# Side-chain swaps in a minibinder against a Novosphingobium DNA-binding domain-containing protein

The target is a DNA-binding domain-containing protein from Novosphingobium.

Target sequence: MWRADVLAFTILVGPAPQGFVGLDTITPDHLPAIIAREEGADGLHVTIGQGARRARLRFEPGFGRWGCVMLPAERSLRSRRNTAEWFLRTRGGAAEPSPESAYLSSHRRRRLGQLLALFDARRAGATLRQLGARFIDPDLGHVSAAAWADASERKQLRRLLAAADQLVTSTYRRLLRGE

Starting binder sequence: DDDDESFEERRARYRRRIEEVIEEAAEAAGASGSGPATEAIMENFTRDAMRDLLEESASSGSSDDDDDRSFLAELFSRLMMLFSILLELQEEAR

Every structure and outcome described here is computed, and none has been measured.

## 1. L82→V

The first mutant applies L82→V to the starting design, which serves as the template until a mutant improves on it. Binder L82, in helix 3, rests against target L176. The modelled interaction gets weaker, and the swap is dropped. The mutant cannot be placed reliably on the target, so its contacts are unknown. Valine's shorter reach and lower helix propensity are both possible causes.

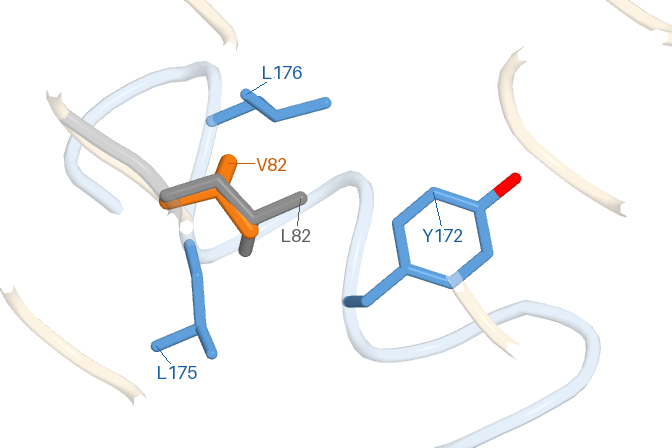
L82→V overlaid on the template's pose, with the old side chain in gray, the new one in orange and target Y172, L175 and L176 in blue. The close-ups each come from a single predicted structure, whose polar contacts are dashed; the discussion ignores those that don't recur across predictions.

## 2. P36→K

In binder helix 2, P36→K replaces a proline lying against target F119, D120 and R123. The prediction is essentially unchanged, and the template keeps proline. In a shifted pose, lysine still touches F119 and R123, and its backbone hydrogen-bonds to D120. Retaining this patch may explain why it is tolerated.

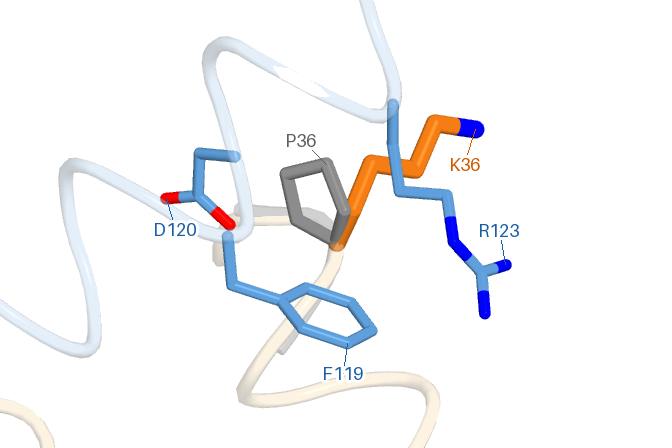
P36→K beside target F119, D120 and R123, with the template overlaid on the mutant's pose.

## 3. R78→E

R78→E reverses the charge of a helix 3 residue that only grazes target R75 and L176. The mutant comes out ahead in the prediction and becomes the template. Glutamate makes only marginal contact with L176, while binder L82 gains contact with target Y172. Removing a positive charge near a target arginine plausibly relieves repulsion.

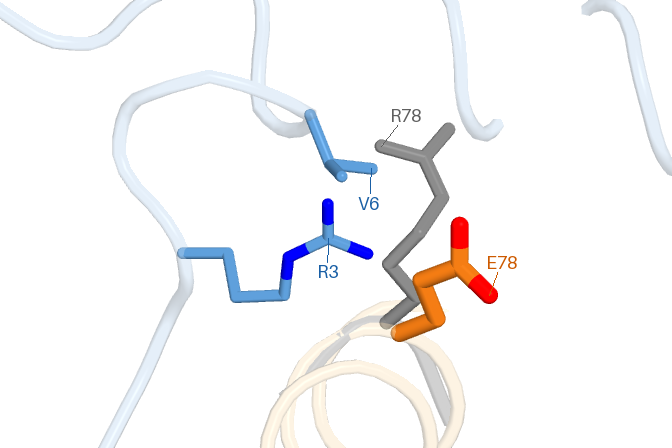
R78→E near target R3 and V6, with the earlier binder overlaid on the mutant's pose.

## 4. M80→E

M80→E alters a helix 3 methionine that has no consistent target contact in the current template. The swap is computed to be favorable and is carried forward. Glutamate finds no steady partner either, so direct contacts do not explain the gain. Longer-range attraction to nearby target R56 is one possibility.

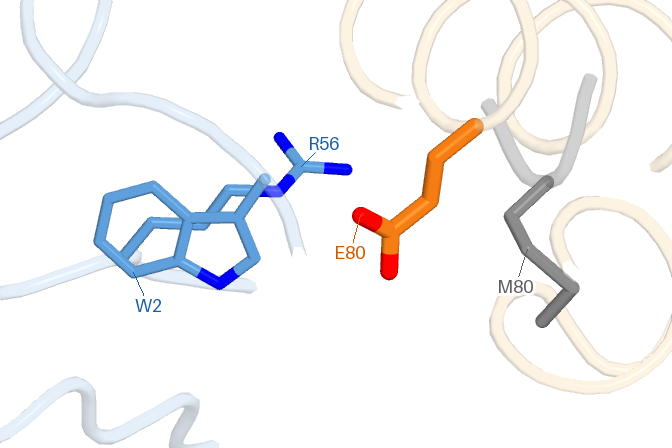
M80→E with target W2 and R56.

## 5. E80→F

E80→F puts an aromatic ring in place of that glutamate, which lacks a regular partner on the target. By the model, this mutant is less likely to bind, so E80 stays. Phenylalanine just brushes target R56, and binder E88 gains a salt bridge to target R54. The ring probably gives up a useful negative charge while burying little surface in return.

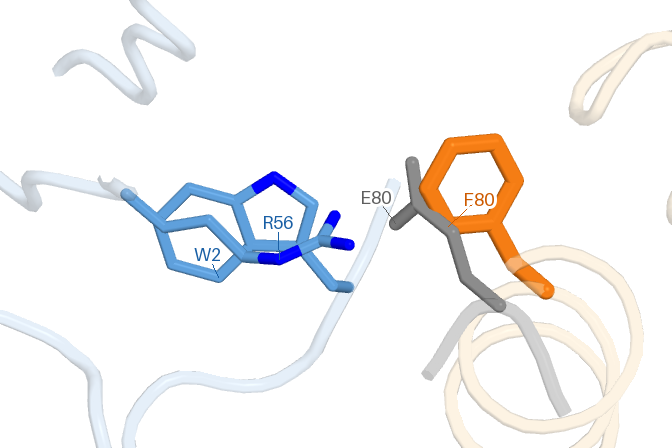
E80→F with target W2 and R56.

## 6. F76→Y

F76→Y adds a hydroxyl to a helix 3 ring in faint contact with target M1. The mutant comes out level in the prediction and is not adopted. Tyrosine lies against target M1 and W2, while binder A73 and E74 pick up target R3 and V6, respectively. These added contacts apparently bring little net benefit.

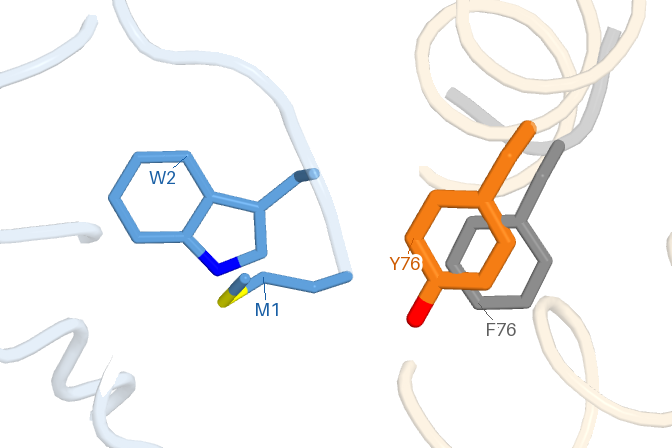
F76→Y next to target M1 and W2.

## 7. M81→F

M81→F replaces a helix 3 methionine that sits against target L7 and F9. The swap is expected to enhance affinity greatly, and it enters the template. Phenylalanine keeps both contacts and also reaches target E100, L175 and L176. In helix 2, binder F45 gains contacts with target V6, R173 and L176. The broad, rigid ring likely fills this largely hydrophobic pocket better than methionine and may help seat the neighboring helix.

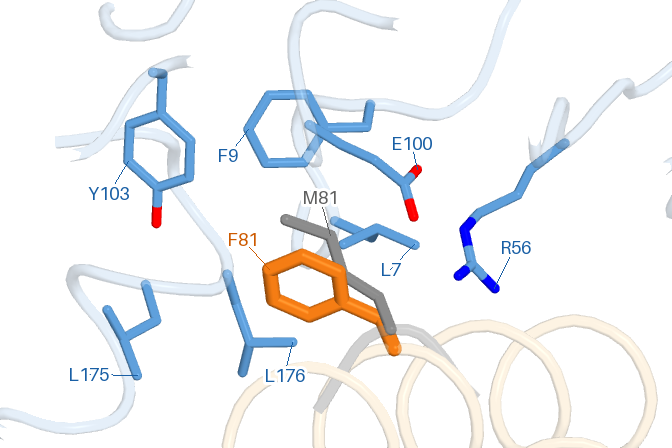
M81→F among target L7, F9, E100, L175 and L176, with the earlier binder overlaid on the mutant's pose.

## 8. F71→M

F71→M exchanges a helix 3 ring that leans on target R3 for a flexible side chain. The modelled interaction holds about steady, and F71 is retained. Methionine touches target W2 instead, and binder D52 meets R3, while losses include the hydrogen bond from binder S77 to target R56. An aromatic ring seems dispensable here.

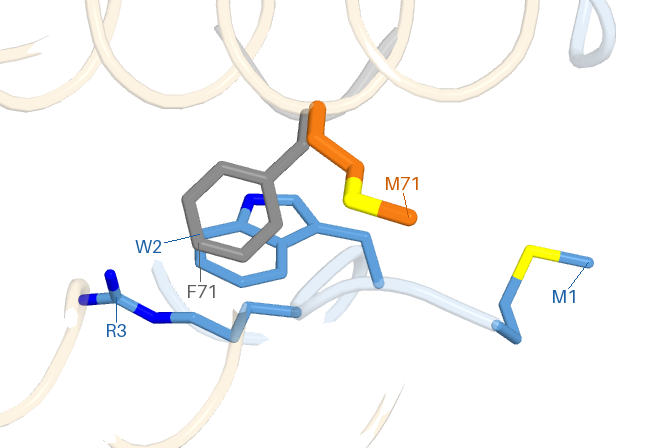
F71→M near target M1, W2 and R3.

## 9. E74→D

E74→D shortens an acidic helix 3 side chain that contacts target R3. Predicted affinity stays about the same, leaving the template unchanged. Aspartate still touches R3 and adds a hydrogen bond to target H45, but it also lies close to the negatively charged target D42. The new bond and the repulsion may cancel.

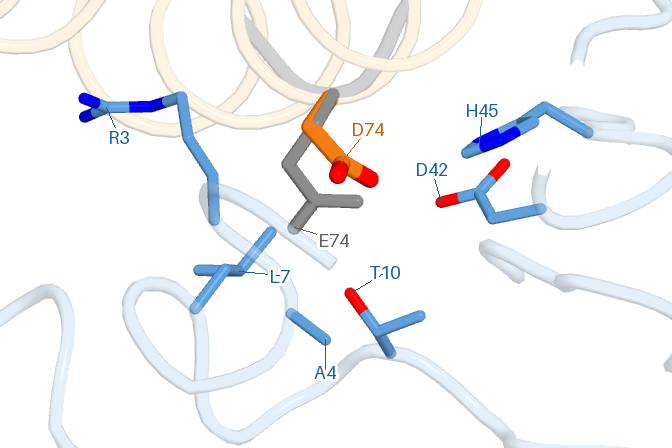
E74→D with surrounding target residues, including R3, D42 and H45.

## 10. D48→E

D48→E lengthens the helix 2 residue that forms a salt bridge with target R173. The swap is computed to be neutral and is not kept. Glutamate preserves the bridge, although binder F45 loses contact with R173, and binder F71 and E74 with target R3. The charge pair appears to accommodate either side-chain length.

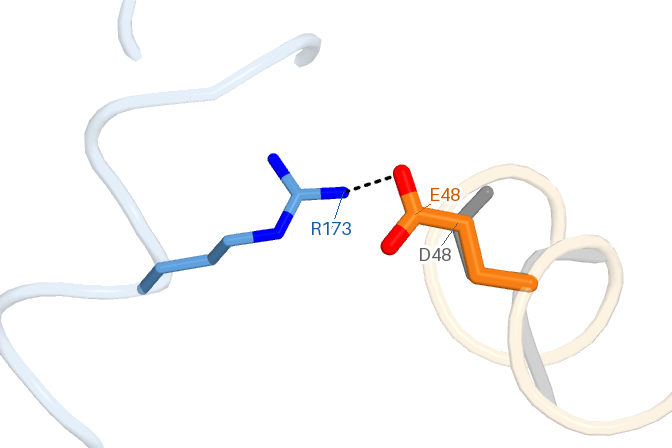
D48→E opposite target R173.

## 11. E56→D

In helix 2, E56→D trims a glutamate that only skims target M1 and W2. The model finds the mutant about as likely to bind as the template, which keeps E56. Aspartate settles against M1 and hydrogen-bonds to its backbone, while binder E74 loses target R3. A bond to a potentially mobile chain end may be worth little.

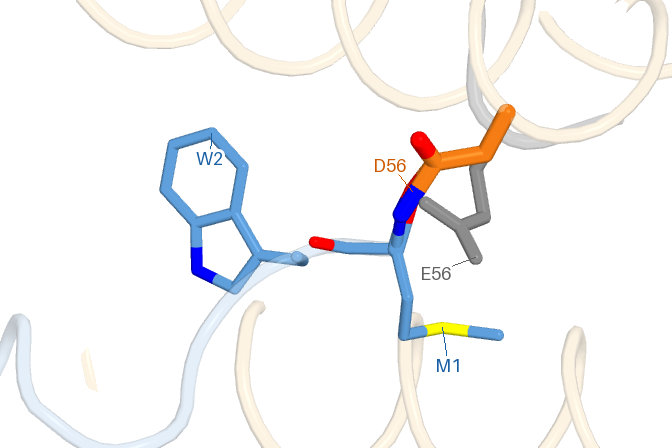
E56→D beside target M1 and W2.

## 12. P36→N

P36→N returns to the helix 2 proline nestled against target F119, D120 and R123. This mutant comes out behind in the prediction and is discarded. Asparagine keeps those neighbors and adds hydrogen bonds with D120. Farther away, however, binder S70, S77 and E78 lose interactions with target D42, R56 and R3, respectively. Since lysine is tolerated in an earlier template, losing proline alone is an unlikely explanation; asparagine may instead disturb how helix 3 meets the target.

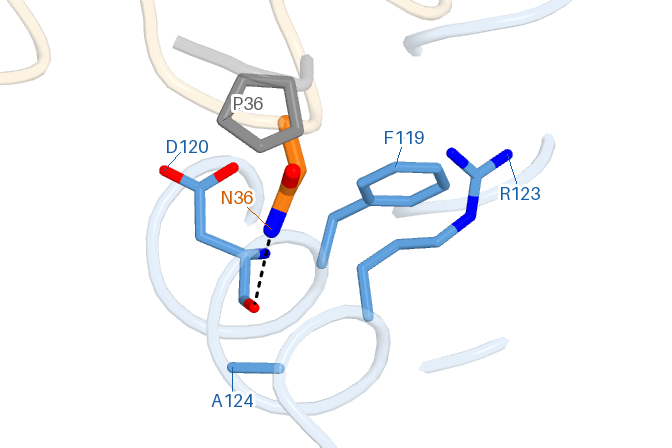
P36→N with target F119, D120, R123 and A124.

## 13. S70→G

S70→G removes the side chain of a helix 3 serine that touches target W2, G40 and D42. The serine also hydrogen-bonds to the backbone of target A41 and D42 and to the D42 side chain. Expected affinity is largely unaffected, and the template retains serine. Glycine makes only glancing contact with target G40, D42 and H45. New interactions elsewhere, including a hydrogen bond from binder E74 to target T10, may compensate.

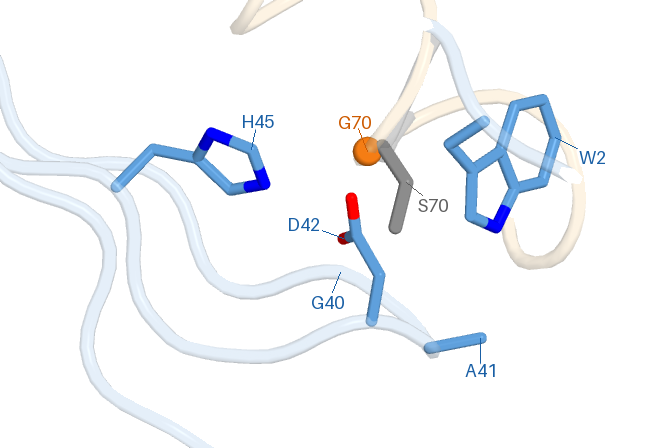
S70→G near target W2, G40, A41, D42 and H45.

## 14. S70→D

S70→D introduces a negative charge where serine hydrogen-bonds to the target loop at A41 and D42. The modelled interaction gets much weaker, so S70 remains. Aspartate loses the loop contacts and makes only a hydrogen bond from its backbone to target R3. Binder F45 also parts from target V6, R173 and L176. Because glycine is tolerated, the likely cause is the added carboxylate, which could repel D42 and crowd the loop.

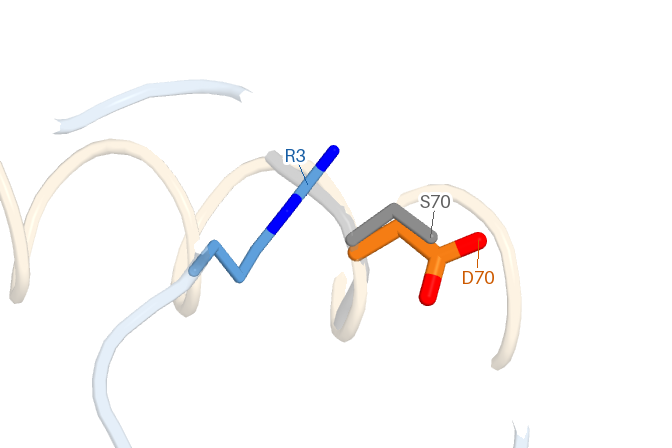
S70→D with target R3, the template overlaid on the mutant's pose.

## 15. E80→R

E80→R reverses the charge of a helix 3 glutamate that, in the current template, forms salt bridges with target R54 and R56. The swap is computed to be strongly unfavorable and is rejected. The pose changes, with arginine pairing with target E38 and touching target H45, while binder F45 trades target V6, R173 and L176 for W2. Repulsion from the target arginines probably displaces the binder, consistent with the predicted preference for glutamate over methionine and phenylalanine here.

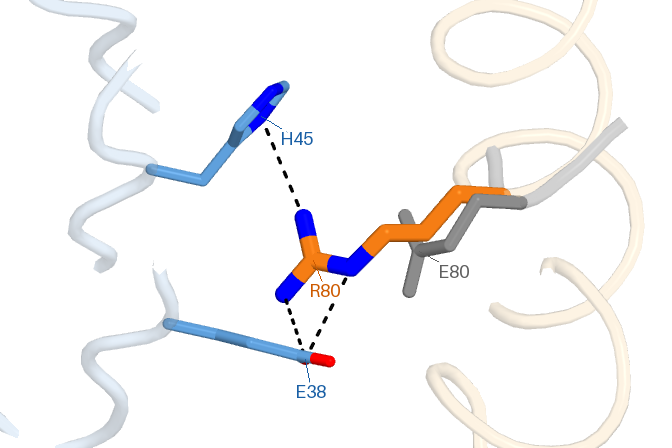
E80→R with target E38 and H45, the template overlaid on the mutant's pose.

## The final design and what the predictions favor

The best design carries R78→E + M80→E + M81→F. It comes out far ahead of the starting binder in the prediction, and its interface is modelled with confidence.

Final binder sequence: DDDDESFEERRARYRRRIEEVIEEAAEAAGASGSGPATEAIMENFTRDAMRDLLEESASSGSSDDDDDRSFLAELFSELEFLFSILLELQEEAR

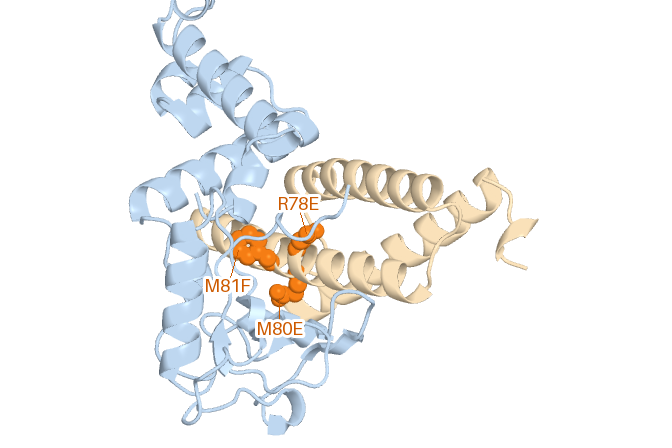
The final complex, with the target in pale blue, the binder in pale orange and the side chains from R78→E + M80→E + M81→F as orange spheres.

The predictions favor a hydrophobic center bordered by acidic side chains. The largest gain comes from phenylalanine at binder position 81, in the pocket lined by target L7, F9, L175 and L176. Leucine is preferred to valine at position 82. Binder I41, F45, L86 and L89 extend the modelled nonpolar surface, although no swap tests them.

Around this center, glutamate is favored at binder positions 78 and 80. In the final model E78 pairs with target R3, and E80 with target R54 and R56. Either acid serves at position 48, opposite target R173. Position 70 accepts a small, uncharged residue, and position 36 accepts proline or lysine. The swaps tried at 56, 71, 74 and 76 make little difference.

The predictions disfavor asparagine at binder position 36, phenylalanine at 80 and, most strongly, arginine at 80 or aspartate at 70. Charge is therefore best matched locally: in these models an acid helps beside the target's arginines but is costly when pressed against the loop carrying target D42.